Mutations in a minibinder against a RelE/StbE family toxin

The target is a bacterial addiction module toxin of the RelE/StbE family.

Target sequence: MPWGVKLKTGAAKAINKLDKPVRDRIKTFLAQLAEQDNPRINGKALQGKLSAYWRYRVGDYRLICQIQDDELIVLVVELGHRKDVYRDKH

Starting binder sequence: MSEMQRLLEDLKNILRAQGLNPDDFKIYEDEENPYISIDELLSLMKEKGFSDSLISDMREQLESESEEPGLISADDLADVIIPLKLFLRMQ

Modelled complex:
């Protein structure tokens, strides 16, 4: 059964601000994720206090997601970029 | 600048962003990546005043990412830091 993908408002705004090629790559990744029987297979479960979340890599971007098994929804909670670790907003 | 040199500077900049001095670290290399010791990283973070709770959370994530026992690459370190920053912002 296919999964749905939903985005929290902040994640949707962040994705919409990306250059089109990058935005399309992320949207393609999410569409492929929604078609898998197990959306966890290409992701990494976070541990401990972050155990509610899964991380996916798309180039330099990171998608932080919550998997809602009862609803069959992958909720994109946050979009990160590898450069975010530098405390630089750029 | 060589690719290894870029990755080394990337690792050092990540450490500086956490308030740490890269000169305090032993850096291990293979042909593809520089690495640092997980134990050394966490010890230096404790000296800098990071909480025991955050250090414990970081150890769990770092050990989950590490393929070589006890060592972490710059990319894997970044992959730990990004979700932890999200969690801290949610507090």
């Amino acid at each position: 059964m296919p999964w749905g993908v939903k985005l929290k408002t902040g994640a949707a705004k962040a994705i919409n601000k990306l250059d089109k090629p990058v935005r399309d790559r992320i949207k393609t990744f999410l569409a492929q994720l929604a078609e898998q029987d197990n959306p966890r297979i290409n992701g990494k479960a976070l541990q401990g206090k972050l155990s509610a979340y899964w991380r996916y890599r798309v180039g330099d971007y990171r998608l932080i997601c919550q998997i809602q098994d009862d609803e069959l929804i992958v909720l994109v909670v946050e979009l990160g970029h590898r450069k975010d670790v530098y405390r630089d907003k750029h | 600048m060589s690719e290894m040199q870029r990755l080394l500077e990337d690792l050092k900049n990540i450490l500086r962003a956490q308030g740490l001095n890269p000169d305090d670290f032993k850096i291990y290399e293979d042909e593809e990546n520089p690495y640092i010791s997980i134990d050394e990283l966490l010890s230096l973070m404790k000296e800098k005043g990071f909480s025991d709770s955050l250090i414990s959370d970081m150890r769990e994530q770092l050990e989950s990412e590490s393929e070589e026992p006890g060592l972490i690459s710059a990319d894997d370190l970044a992959d730990v830091i990004i979700p932890l920053k999200l969690f801290l912002r949610m507090q």

All structures and binding outcomes described here are computed predictions, and none has been measured in an experiment.

The first mutant carries D79W, in helix 4 of the binder, where D79 rests against target R55 and forms salt bridges with R57 and R62. The predicted verdict is a severely impaired binder, and the starting sequence remains the working design. No reliable bound arrangement emerges. Tryptophan probably suits this arginine cluster poorly because it adds bulk and removes the complementary negative charge.

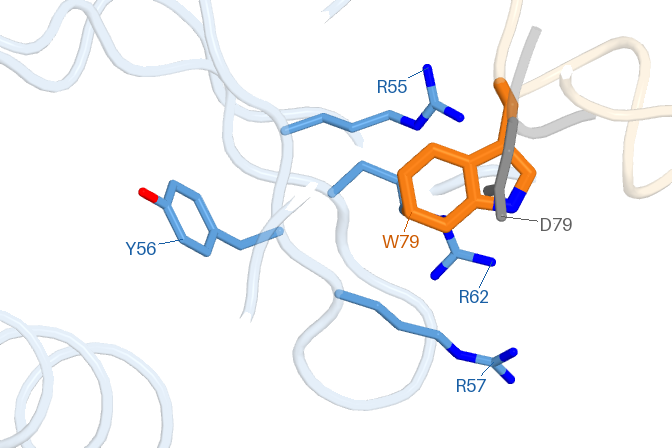
D79W with target R55, Y56, R57 and R62, showing the old side chain in gray, the new one in orange and target residues in blue. These views use one predicted model apiece and draw its polar contacts as dashes; the text follows the consensus of the predictions, so the two can differ.

D79V/L86T replaces the same aspartate along with binder L86, which lies further along helix 4 against target I64 and E78. The computed effect on binding is strongly detrimental, and the pair is dropped. The mutant cannot be placed on the target with confidence. Valine cannot form salt bridges and threonine offers less nonpolar surface than leucine, so either could contribute.

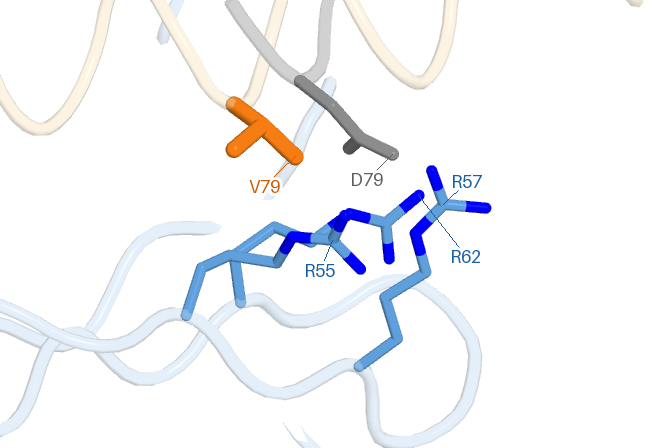
D79V beside target R55, R57 and R62.

E65L changes a helix 3 glutamate that forms a salt bridge with target R55. The mutation compromises predicted affinity and is not kept. The leucine lies against target K44, while binder S64 loses a hydrogen bond to K44 and binder K85 loses its bond to the backbone of target D84. Some new packing appears elsewhere, but it apparently does not make up for the lost polar contacts.

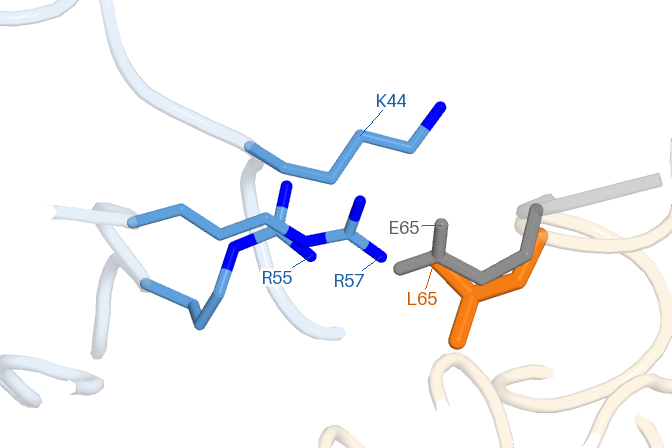
E65L with target K44, R55 and R57.

N13M/A78F/D79E/L86Y alters helices 1 and 4. Binder N13 packs against target Y86, and binder A78 grazes target R82 and V85, while D79 and L86 make the contacts already described. Predicted affinity is classed as severely compromised, and the working design stands. No dependable complex is obtained. Glutamate keeps the charge at position 79, so its extra length or crowding by the other new side chains may be responsible.

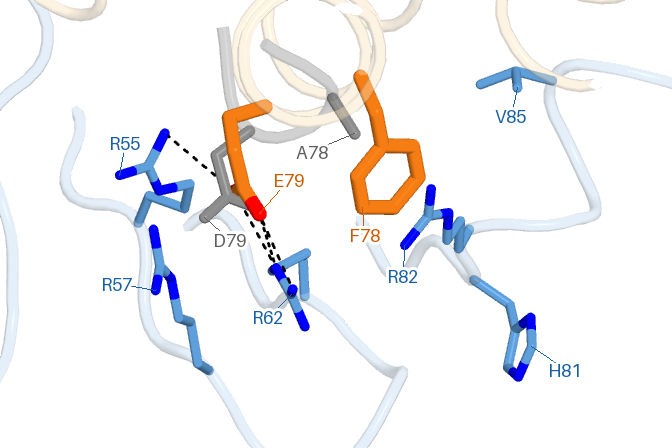
D79E and A78F among target R55, R57, R62, H81, R82 and V85.

I81D/P83L changes helix 4, where I81 contacts target V85 and P83 contacts target L46 and I64. With this pair, the modelled affinity falls, and neither mutation is retained. Binder D81 finds no lasting partner, and L83 touches target L46 and L50 but not I64. Helix 1 also loses contacts with target Y86. Putting a charge in place of a nonpolar neighbour of V85 is a plausible cost, although P83L may share the blame.

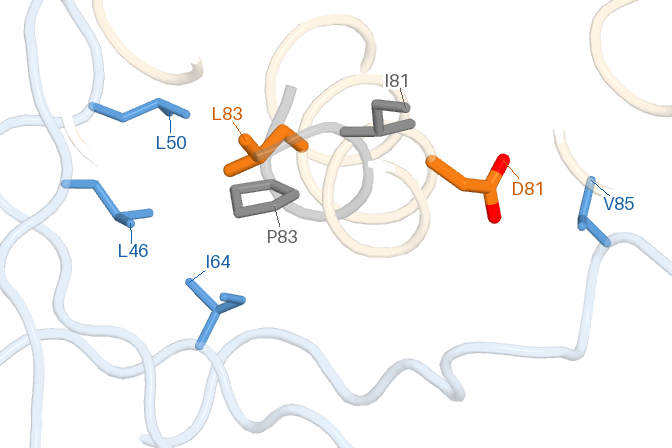
P83L and I81D with target L46, L50, I64 and V85.

A17P/A78L replaces the helix 1 alanine that sits against target Y86 and the helix 4 alanine that brushes target R82 and V85. The prediction is an impaired binder, so the working design is unchanged. The mutant's position on the target is uncertain. Proline may distort helix 1, and leucine may be too large for the space at position 78.

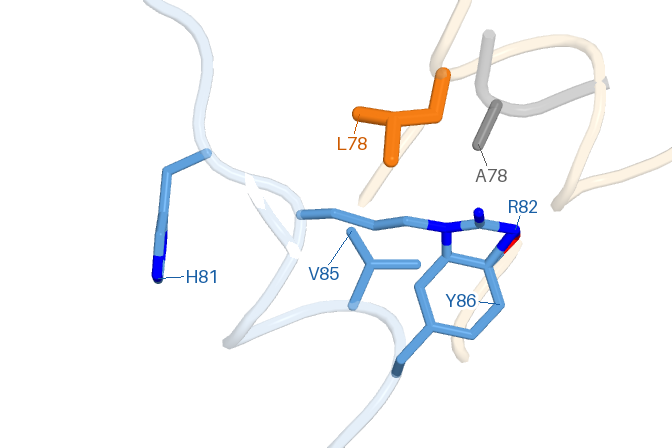
A78L near target H81, R82, V85 and Y86.

D79Q/L86F returns to the binder aspartate facing target R55, R57 and R62 and the leucine facing target I64 and E78. The expected effect on binding is highly unfavorable, and the pair is discarded. There is no trustworthy structure to inspect. Glutamine is polar but uncharged, which makes the loss of the salt bridges a likely cause, though the mutations are not tested separately.

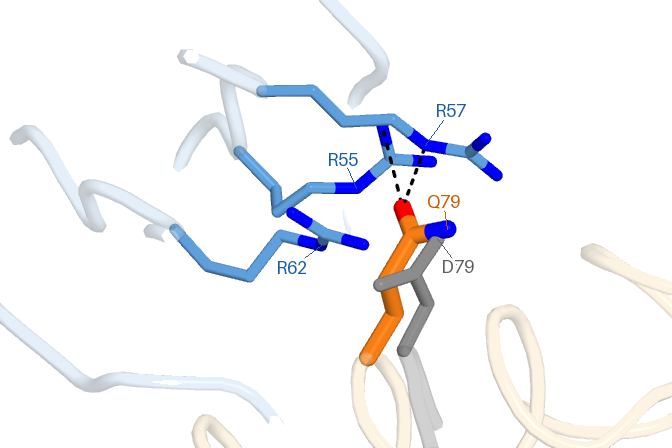
D79Q beside target R55, R57 and R62.

A17G/L86I removes the binder methyl group that contacts target Y86 and reshapes the side chain lying against target I64 and E78. The pair boosts predicted affinity, and this mutant becomes the working design. Binder G17 only skims target residues V85 to D88, and I86 packs against target E78. Binder A78 and I82 gain packing with target V85 and G80, respectively, and binder K85 no longer sits near the like charge of target R87. The gain may come from this general resettling, and neither mutation can be credited alone.

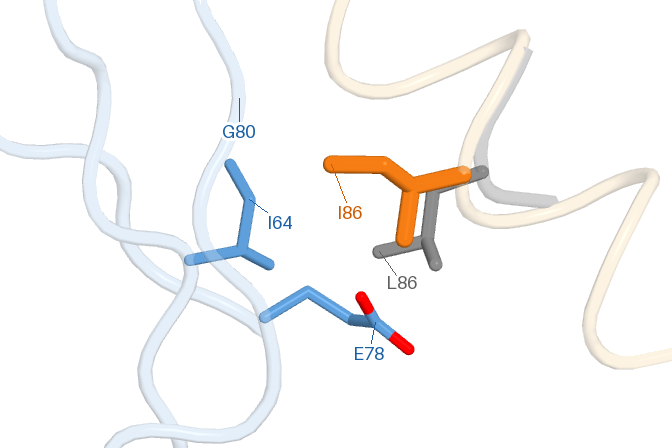
L86I with target I64, E78 and G80.

I14V shortens a helix 1 side chain that lies against target V85 and Y86. Predicted affinity is classed as essentially unaltered, and the working design keeps I14. Valine reaches the same target residues, which suggests that the extra carbon of isoleucine adds little.

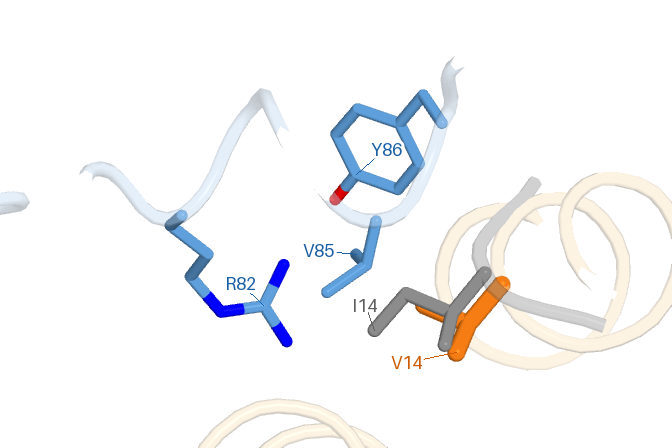
I14V near target R82, V85 and Y86.

D10M replaces a helix 1 aspartate that forms a salt bridge with target R82 and a hydrogen bond with target Y86. With D10M, computed affinity falls sharply, so the aspartate stays. The binder no longer adopts a well-defined position on the target. Methionine cannot reproduce the carboxylate's interactions, which probably help to anchor helix 1.

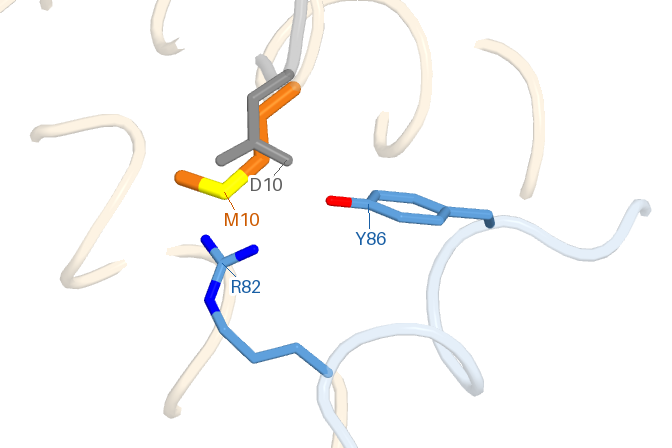
D10M laid onto the pose of the earlier design, with target R82 and Y86.

R16F/Q61E/A78M/I82K spans helices 1, 3 and 4. Binder R16 lightly touches target D88, and Q61 packs against target Q47 and hydrogen bonds to its backbone. Binder A78 and I82 both contact target R82 and V85, with I82 also reaching target R62, G80 and H81. The modelled verdict is a greatly weakened binder, and the set is rejected. No clear binding mode is found. A lysine between target arginines should be repelled, making I82K a reasonable suspect, but the other mutations may also matter.

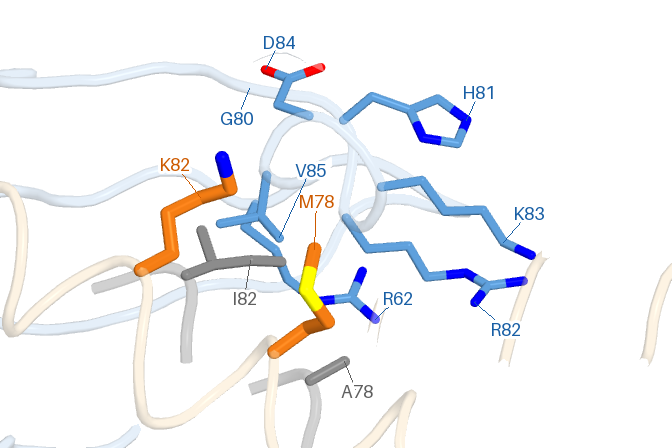
I82K and A78M with target R62 and the stretch from G80 to V85.

F50Y adds a hydroxyl group to a binder loop residue that has no persistent contact with the target. Its predicted effect on binding is favorable, and it joins the working design. The tyrosine makes no persistent contact either, so the interface contacts do not explain the gain.

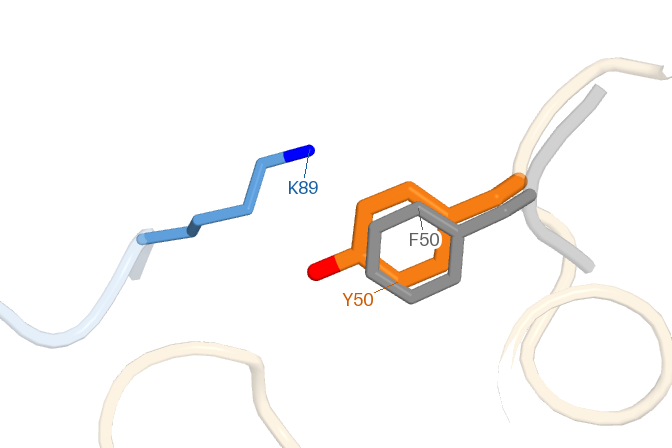
F50Y shown with target K89.

D57V changes a helix 3 aspartate that lies along target K49 and forms a salt bridge with it. The mutation heavily compromises expected affinity and is set aside. Valine touches target K49 and L50, but the binder shifts, and its D10, N13 and I14 lose contacts with target Y86. The salt bridge may therefore help to hold the whole binder in register.

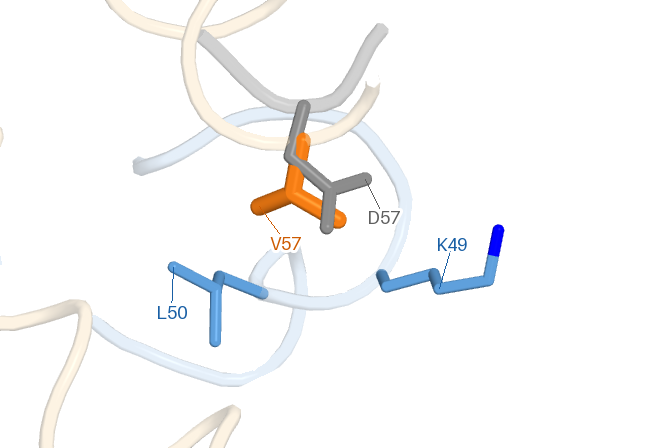
D57V beside target K49 and L50.

E60I replaces a helix 3 glutamate that makes only glancing contact with target Q47, G48 and K49. Computed affinity is classed as improved, and the mutation is carried forward. The isoleucine packs against target Q47, which binder S64 ceases to do, and binder M90 gains contact with target Y53. The glutamate had no salt bridge to lose, so a nonpolar side chain probably makes better use of this target loop.

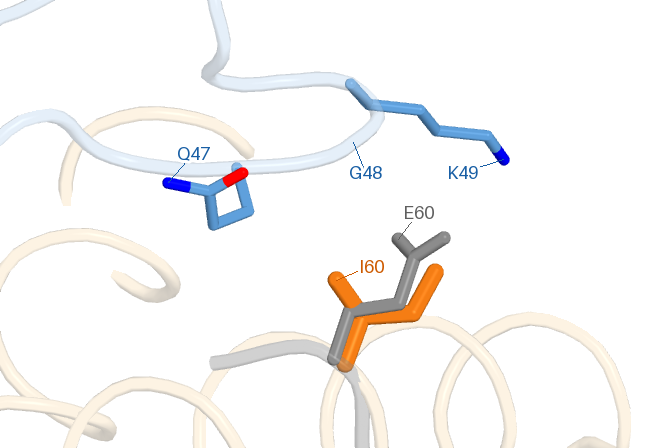
E60I with target Q47, G48 and K49.

P83Y/K85R/I86F/F87L remodels the end of helix 4. In the working design, P83 contacts target L46 and I64, and K85 hydrogen bonds to the backbone of target D84 and R87. Binder I86 lies against target I64 and E78, and binder F87 against target K49 and L50. With these mutations, predicted affinity rises, and all of them enter the working design.

Binder Y83 keeps the proline's contacts and adds packing and a hydrogen bond with target R55. Binder R85 retains the backbone bonds and reaches target K89. Binder F86 spreads across target L50, Y53, I64, V77 and E78, while L87 still meets target K49 and L50. Elsewhere, binder E65 gains a salt bridge with target R57, and the losses include the hydrogen bond from binder S53 to target K49. Fuller coverage of a largely nonpolar patch is the likely benefit, though no single mutation is isolated. The presence of F86 here also suggests that D79Q was the main liability in D79Q/L86F.

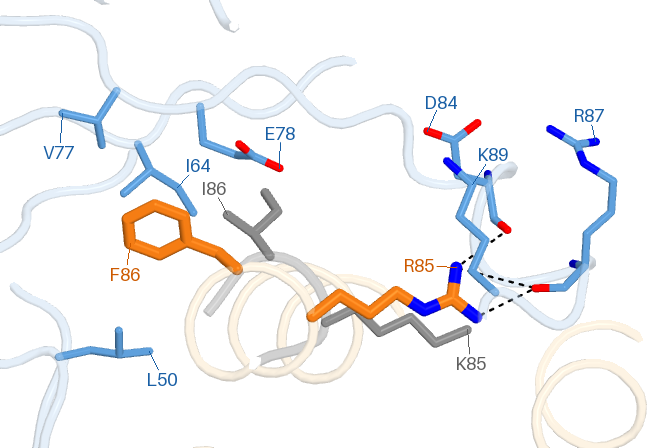
I86F and K85R with target L50, I64, V77, E78, D84, R87 and K89.

I81L moves the branch point of a helix 4 side chain that rests on target V85. The predicted verdict is an impaired binder, and I81 is retained. Leucine still contacts V85, and binder I82 gains packing with target H81, so the contacts offer no clear reason for the decline.

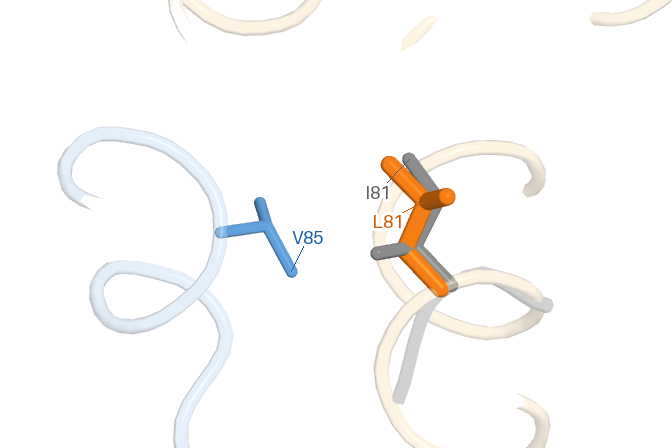
I81L beside target V85.

I60W/A78Q/R85F/F86K alters helices 3 and 4. Binder I60 contacts target Q47, and A78 just reaches target R82 and V85. Binder R85 bonds to the backbone of target D84 and R87 and touches K89, while binder F86 covers the patch around target I64. The computed effect on binding is strongly detrimental, and none of the mutations is kept. The bound geometry is unresolved. Phenylalanine cannot make the arginine's side-chain hydrogen bonds and lysine is a poor match for a mostly nonpolar patch, although added bulk at positions 60 and 78 could also contribute.

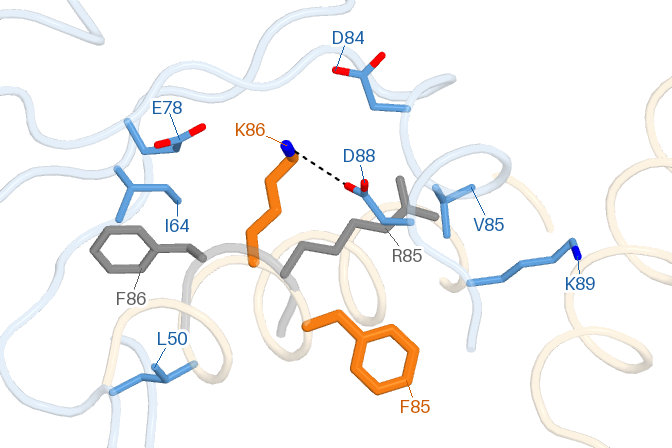
F86K and R85F with target L50, I64, E78, D84, V85, D88 and K89.

The best design overall is A17G/F50Y/E60I/P83Y/K85R/L86F/F87L relative to the start, with position 86 having passed through isoleucine. It is predicted to bind far better than the starting binder, and its interface is modelled with confidence.

Final binder sequence: MSEMQRLLEDLKNILRGQGLNPDDFKIYEDEENPYISIDELLSLMKEKGYSDSLISDMRIQLESESEEPGLISADDLADVIIYLRFLLRMQ

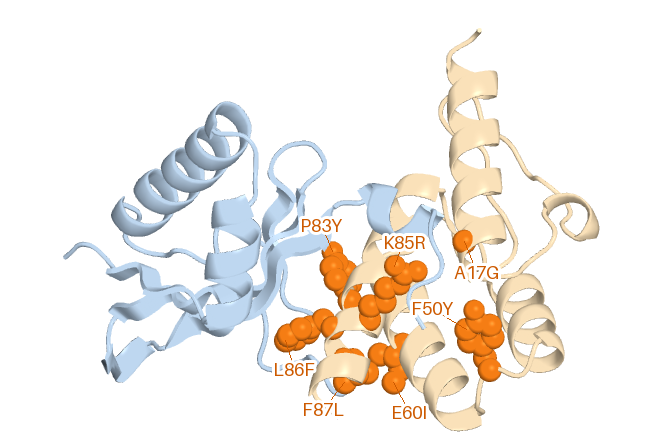
The final complex, with the target in pale blue, the binder in pale orange and side chains that differ from the start as orange spheres.

The predictions favor a binder that meets this target's basic residues with acidic side chains. Binder D79 pairs with target R57 and R62, D10 with target R82, D57 with target K49, and E65 with target K44, R55 and R57. A single nonpolar replacement at any of these positions lowers predicted affinity, severely so at 10, 57 and 79. Binder D75, D76 and R89 add salt bridges with target R82, R57 and E78, respectively, although no mutant tests them.

Around these charges, the predictions favor close packing. The preferred helix 4 combination has aromatic Y83 and F86, together with L87, over the target surface formed by L46, L50, Y53, I64 and V77, and R85 donating hydrogen bonds to the target backbone. Isoleucine suits binder position 60, against target Q47. Beside target V85, binder position 14 accepts isoleucine or valine, whereas position 81 prefers isoleucine to leucine.

Above all, the predictions argue against removing the paired acids. They also caution against charges at binder positions 81, 82 and 86, proline at 17 and larger side chains at 78, though each of these appears only alongside other mutations.